Engineer: The target is the UPF0237 protein HMPREF9430_00184 from Bacillota, possibly just one domain of it: MRAVITVVGKDKPGILAYIATKCAEREINIVDVTQKVLQDLFTMIMIVEVPSNLENFRKVAYDLESAGDEQHLKVHVMHEDIFNSMHTI

The starting minibinder is: SERRELMETLEKITIVVTRNGPKGDKEAEEIMLKFARKNGKDERKKKEWLKIFIAFLRGKIDSSQLAEGSIEELLAIAEAN

Co-folded model of the target and the binder:
């Protein structure tokens, strides 16, 4: 299952390394990454593969979001198709 | 690739919204609509998705709601206040 992780916060050394380590600890594969710093704002968008099922996805989202909070980073985890979503009929 | 372009589009939107708060929403919409037009996507659906995404970035919608909510439910949350 693929997911998109967004990371936003005040720029500082080691943000990518920290988030990537948290992913590796949970057997999450990082498929693609883009990041930008504008002035003092760090923004990163990641596409990852999460070991599959909905319960594990919710746990991973909670864990990564909590890990981000420990470093004063806003981490959001969403299904890859969310920003391509069609209306549910 | 379209995927890489979408990632860069979300990056730009995230910067604009985070730095400018609600005042950045119009610029964020133009960024998303430019992506939609270039890639032949439904502009109305991308506008709705953008509202949900901005609400998610602002903490109005959490990851659990996003995974399980209907588009209608998520839009209602995003448009509240």
């Amino acid at each position: 299952m693929r997911a998109v992780i967004t990371v936003v916060g005040k720029d500082k050394p080691g943000i990518l390394a920290y988030i990537a380590t948290k992913c590796a600890e949970r057997e999450i594969n990082i498929v693609d990454v883009t990041q930008k710093v504008l002035q003092d704002l760090f923004t990163m968008i990641m596409i990852v593969e999460v070991p599959s099922n909905l319960e594990n996805f919710r746990k991973v989202a909670y864990d990564l979001e909590s890990a981000g909070d420990e470093q004063h980073l806003k981490v959001h985890v969403m299904h890859e198709d969310i920003f391509n979503s069609m209306h549910t009929i | 690739s379209e995927r890489r372009e979408l990632m860069e589009t979300l990056e730009k939107i995230t910067i604009v919204v985070t730095r400018n708060g609600p005042k950045g929403d119009k610029e964020a919409e133009e960024i998303m609509l430019k992506f939609a037009r270039k890639n032949g996507k439904d502009e109305r659906k991308k506008k709705e998705w953008l509202k949900i995404f901005i609400a998610f970035l602002r903490g109005k919608i959490d990851s659990s709601q996003l995974a399980e909510g209907s588009i209608e439910e998520l839009l209602a949350i995003a448009e509240a206040n």

Where do they meet?

Analyst: The binder's first helix lies across the target's strands, around D32 to K36 and T43 to I47. Its third and fourth helices cover target H76 to F83 and reach the helix carrying F57, R58 and E65. Every structure and binding effect here is computed, not measured.

Engineer: Rate the first round, E to K at position 8 with W to R at position 49, as positive, negative or null for affinity.

Analyst: Positive, by prediction, so both edits carry forward. In helix 3, binder W49 rests against target I82 and F83. R49 gives up that packing, keeps the hydrogen bond to the I82 backbone and adds one to target S85. Position 8 only grazes target T34 either way, so the new polar contact is the likelier cause, though neither edit is isolated.

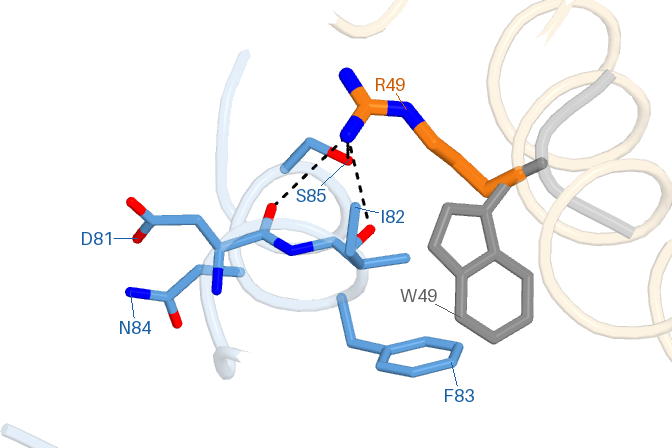
W to R at position 49, with the old side chain gray, the new one orange, and target residues including I82, F83 and S85 blue. Only one of the repeated predictions is pictured each time, with dashes for its possible hydrogen bonds; a bond that most other predictions lack is treated as absent in the text.

Engineer: What does L to M at position 10, with F to L at position 53, do to the strength of the complex?

Analyst: Weakens it, in the model. Binder M10 keeps leucine's contacts with target I45 and F83 and adds M78 and M86. But binder F53 lies against target T6, M78 and F83, whereas L53 reaches only M86. Losing the ring may outweigh the added packing, though either edit could be responsible.

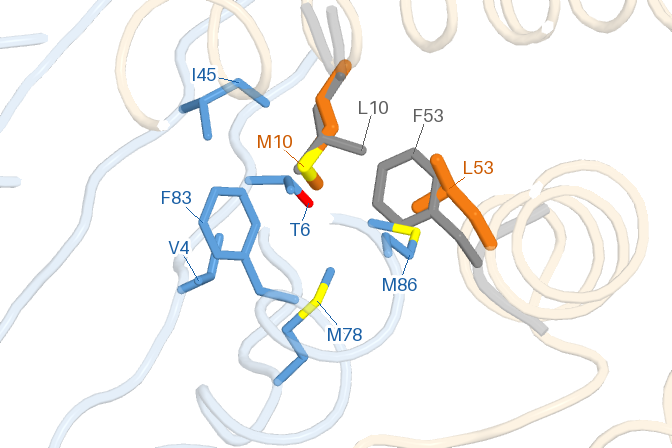
L to M at position 10 and F to L at position 53, with target T6, I45, M78, F83 and M86.

Engineer: How does M to L at position 7, with R to Y at position 49, stack up against the running best?

Analyst: Far behind on predicted binding, with no reliable placement on the target. Binder M7 spreads across target D32 to T34 and I45 to I47, which branched leucine may fit poorly. Tyrosine might also lose binder R49's hydrogen bond to target S85.

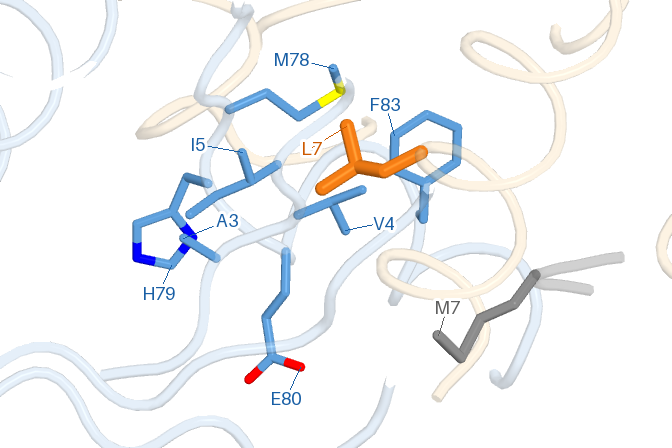
M to L at position 7, overlaid on the earlier pose, with target V4, M78 and F83.

Engineer: Does L to N at position 6, with F to L at position 53, push affinity up or down?

Analyst: Down, the prediction says. Binder L6 touches target F83 and M86, while polar N6 touches F83 and H87. Binder L53 again trades the ring's contacts for target M86. That shared edit suggests the ring matters, without proving it.

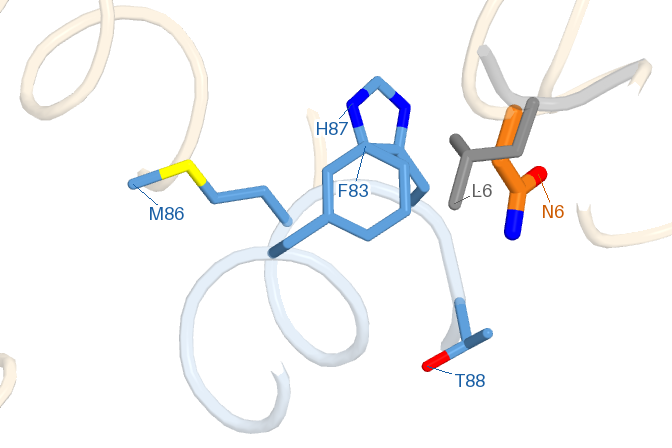
L to N at position 6, with target F83, M86 and H87.

Engineer: Explain briefly how L to V at position 6, with M to R at position 32, changes binding.

Analyst: It sharply erodes predicted binding, and the complex becomes uncertain. Valine may fall short of target F83 and M86, which binder L6 covers. Binder M32, in helix 2, only brushes target M86, but arginine could bring charge to that greasy patch.

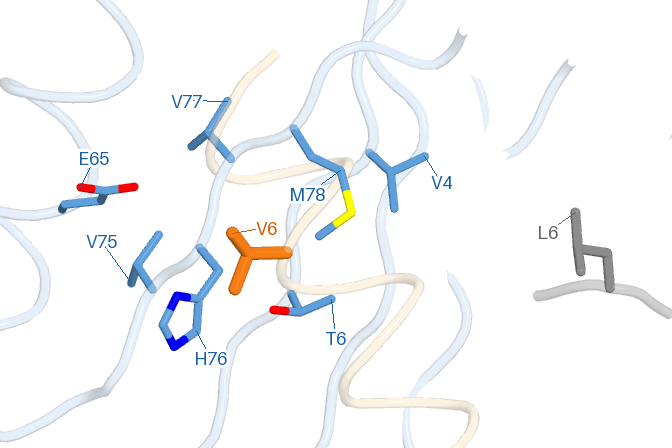
L to V at position 6, overlaid on the earlier pose, with target T6, H76 and M78.

Engineer: Rate R to E at position 3 for affinity.

Analyst: Negative, as modelled. Binder R3, early in helix 1, touches target I47 and sits near the like charge of target R2. E3 forms a salt bridge with R2, keeps I47 and adds target F83. That looks favorable, so the contacts don't explain the loss.

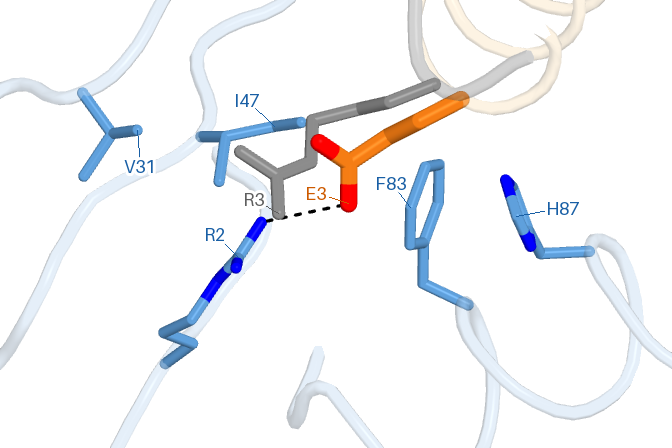
R to E at position 3, with target R2, I47 and F83.

Engineer: What does L to Y at position 10, with R to E at position 49, do to the complex?

Analyst: Weakens it greatly in the prediction, leaving no trustworthy arrangement. Tyrosine may be too bulky where binder L10 meets target I45 and F83. Glutamate cannot donate hydrogen bonds as binder R49 can near target I82 and S85. Either could be the cause.

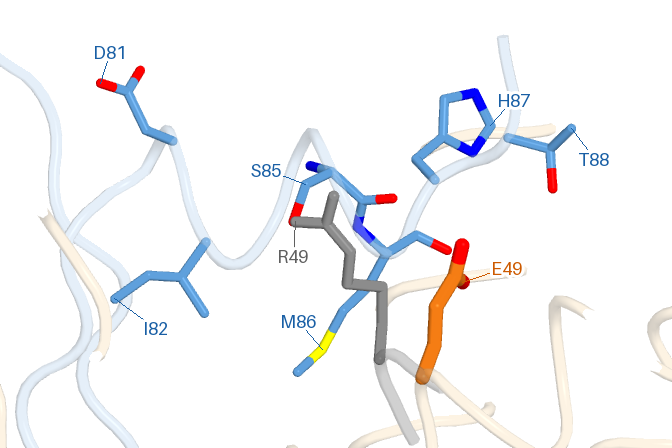
R to E at position 49, with target D81, I82 and S85.

Engineer: How does E to K at position 11 compare with the running best?

Analyst: Far behind on computed binding. Binder E11, midway along helix 1, hydrogen-bonds to target T34 and the Q35 backbone and leans on Q35 and K36. Lysine may be unable to replace those bonds, but its placement is too uncertain to tell.

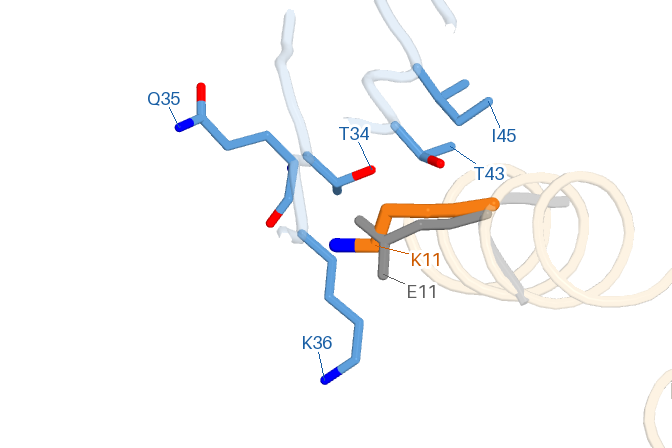
E to K at position 11, overlaid on the earlier pose, with target T34, Q35 and K36.

Engineer: I'd welcome your opinion on M to R at position 7 with D to E at position 42. Affinity up or down?

Analyst: Far down, by prediction, with no settled binding mode. Arginine would put charge where binder M7 nestles against target I45 and I47. Binder D42, in a loop, only skims target I89, but its edit cannot be ruled out.

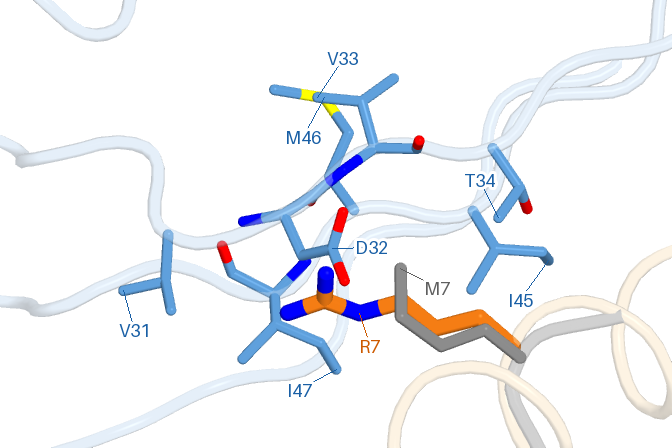
M to R at position 7, overlaid on the earlier pose, with target D32, I45 and I47.

Engineer: How does M to N at position 7, with T to K at position 14, change binding?

Analyst: It badly erodes modelled binding, and no dependable complex emerges. Short, polar asparagine probably cannot match binder M7's spread over the strands, while lysine may crowd the spot where binder T14 meets target T43.

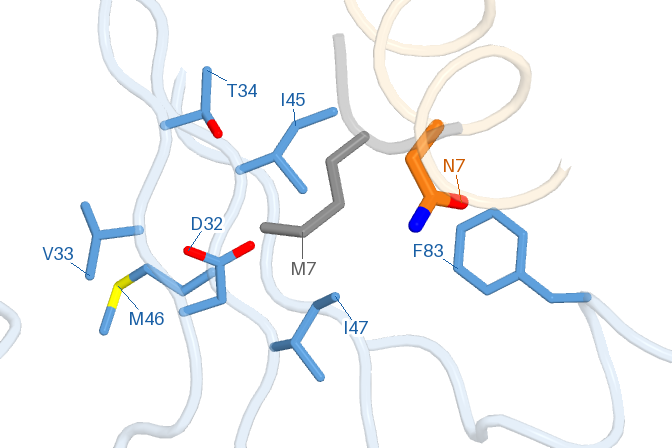
M to N at position 7, with target T34, I45 and I47.

Engineer: Rate R to I at position 4: positive, negative or null?

Analyst: Negative for predicted affinity. Binder R4 makes a salt bridge with target D32 and a hydrogen bond to the V33 backbone. Isoleucine's side chain can make neither and finds no lasting contact, which probably explains the drop.

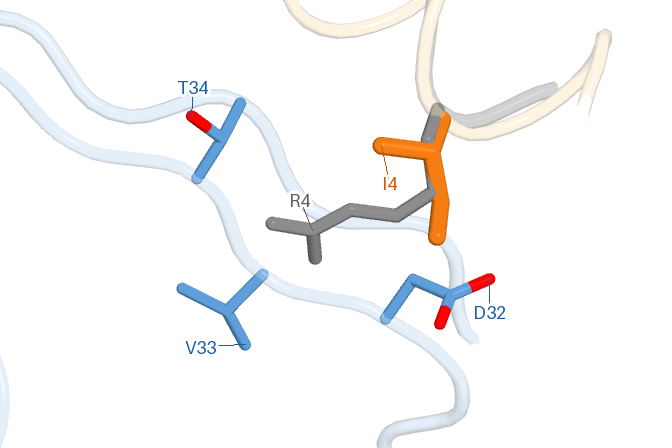
R to I at position 4, with target D32, V33 and T34.

Engineer: What does E to R at position 11 do to the strength of the complex?

Analyst: Nothing notable in the model, so the running best stands. Binder R11 keeps the hydrogen bond to target T34, loses the one to the Q35 backbone, and extends its packing to T34, T43 and I45. These may cancel out. Positive charge alone therefore seems not to explain lysine's result.

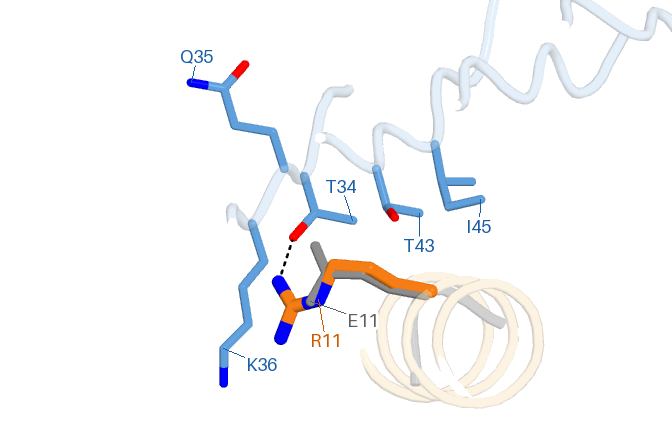
E to R at position 11, with target T34, Q35, T43 and I45.

Engineer: How does R to E at position 3, together with E to R at position 11, stack up?

Analyst: Far ahead on predicted binding, and both edits join the running best. Binder E3 replaces a like-charge pairing with a salt bridge to target R2, and binder R11 spreads over target T34 to K36, T43 and I45, just as each does alone. Elsewhere, binder F35 and K41 gain contact with target H87, and binder K46 bonds to the target's S85 backbone. Separately, one edit hurts and the other is neutral. Perhaps the opposite charge swaps balance along the helix, but their own contacts don't explain the synergy.

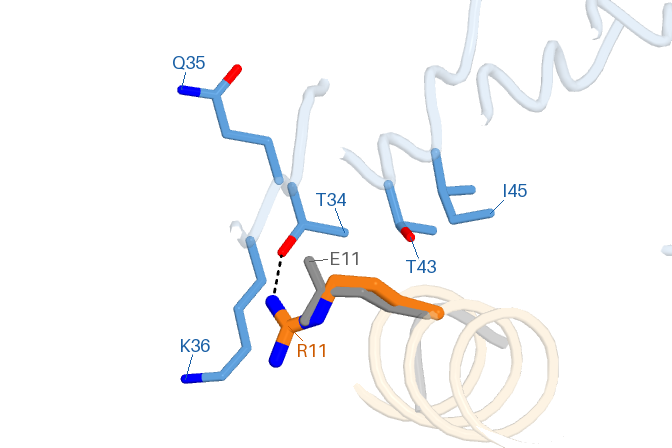
E to R at position 11, with target T34, K36, T43 and I45.

Engineer: Would E to Y at position 2, with L to A at position 10, move affinity up or down?

Analyst: Steeply down, as computed, with no clear docking. Binder L10 now lies against target F83 and M86, where alanine would probably leave a hollow. Binder E2 hardly reaches target H87, though tyrosine there may contribute.

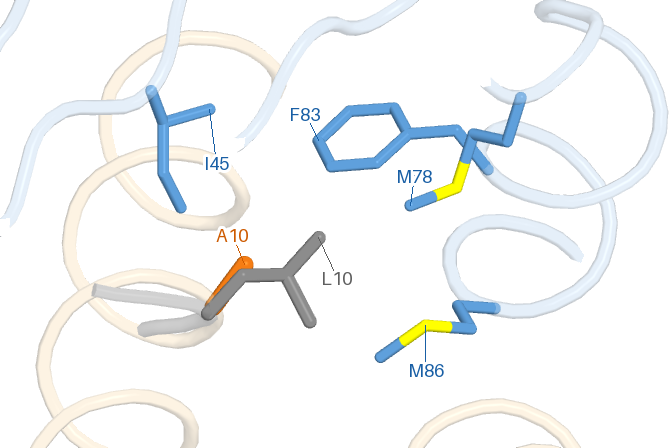
L to A at position 10, with target I45, F83 and M86.

Engineer: Explain how L to S at position 10, with L to K at position 66, changes binding.

Analyst: It severely erodes predicted binding, leaving the binder's position unresolved. Binder L10 covers target F83 and M86, and binder L66, in helix 4, covers target M78 and I82. Polar replacements presumably suit those oily surfaces poorly.

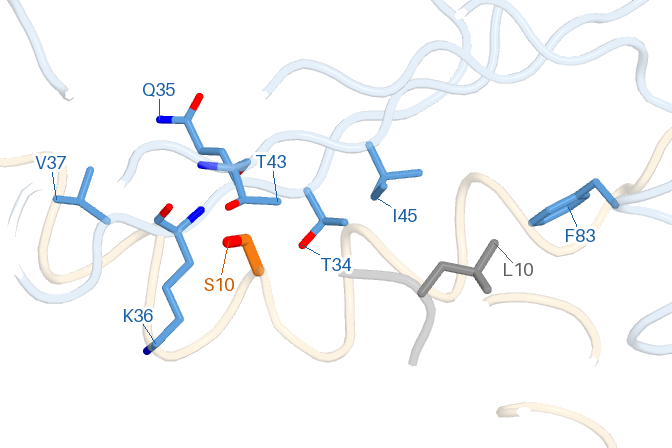
L to S at position 10, overlaid on the earlier pose, with target T34, I45 and F83.

Engineer: Rate D to E at position 42 on its own.

Analyst: Strongly negative for expected affinity, with no credible pose. Binder D42's faint contact with target I89 doesn't explain that. The shorter aspartate may help shape its loop. It also means the earlier loss involving this edit cannot be pinned on arginine at binder position 7.

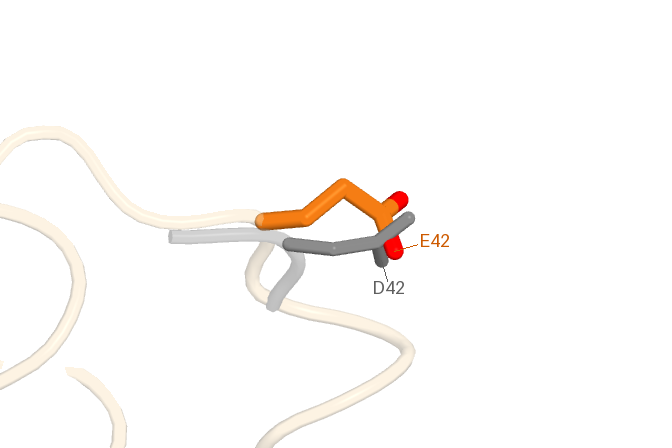
D to E at position 42, with no target residue near enough to draw.

Engineer: What does R to Q at position 11, with L to E at position 57, do to the complex?

Analyst: Weakens it, by prediction. Binder Q11 hydrogen-bonds to target T34 and T43 but loses arginine's packing against K36, T43 and I45. Binder E57 bonds to target T6, and its backbone bond shifts from target H76 to K74. Binder M7 also loses target M46, and binder T14 loses target T43. The new polar contacts may not repay the lost packing.

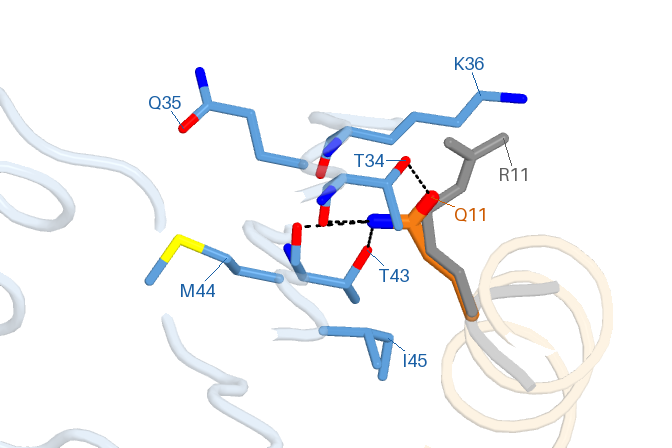
R to Q at position 11, with target T34, Q35 and T43.

Engineer: How does K to M at position 46 stack up against the running best?

Analyst: Ahead on modelled binding, so it carries forward. Binder K46, in helix 3, bonds to the target backbone at S85 and I89 and touches M86. Methionine gives up those bonds and settles against target M86 and I89. Binder M32 also gains target M86, although binder F35 and R49 lose packing against target H87 and S85, respectively. A nonpolar side chain seems to suit this end of the target better.

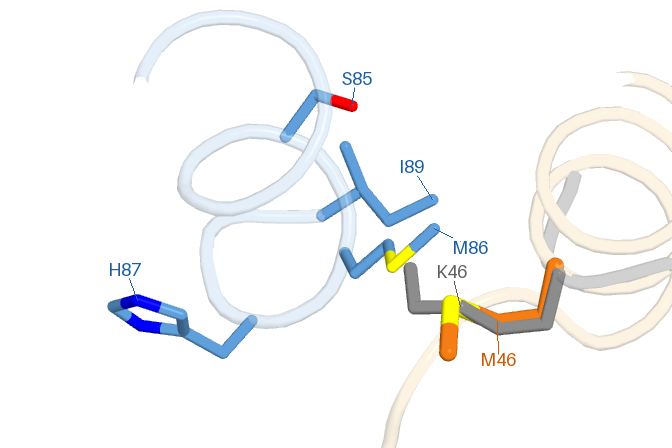
K to M at position 46, with target S85, M86 and I89.

Engineer: Your opinion on M to W at position 7, with K to W at position 45: affinity up or down?

Analyst: Far down in the prediction, with no convincing fit. Rigid tryptophan may be too large for binder M7's place among target I45, I47 and F83. Replacing binder K45 could also disturb its contact with target I89.

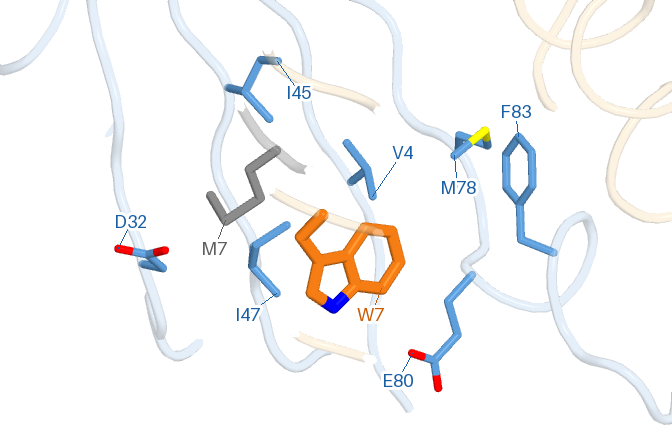
M to W at position 7, with target I45, I47 and F83.

Engineer: Which design is best overall?

Analyst: The one with R to E at position 3, E to K at position 8, E to R at position 11, K to M at position 46 and W to R at position 49. It is predicted to bind far better than the start, with a confidently modelled interface: SEERELMKTLRKITIVVTRNGPKGDKEAEEIMLKFARKNGKDERKMKERLKIFIAFLRGKIDSSQLAEGSIEELLAIAEAN

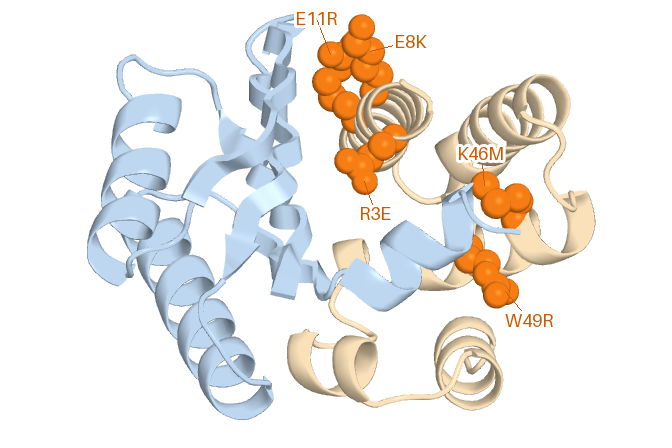
The whole final complex, with the target pale blue, the binder pale orange and the changed side chains as orange spheres.

Engineer: What does this target want from a binder?

Analyst: The predictions favor a hydrophobic face on helix 1: flexible M7 over target I45 and I47, with binder L6 and L10 against target F83 and M86. Binder F53 and L66 extend that packing over target M78. All of these are edited only in pairs, so their individual importance is inferred.

Around that core, they favor binder R4 facing target D32, and binder E3 facing target R2 provided binder R11 lies across the strands too. Near target S85 to I89, they favor nonpolar M46 and probably hydrogen-bonding R49 on the binder.

They disfavor polar, shortened or much bulkier side chains in the core, lysine at binder position 11, and even the mild change of aspartate to glutamate in the binder's loop at position 42.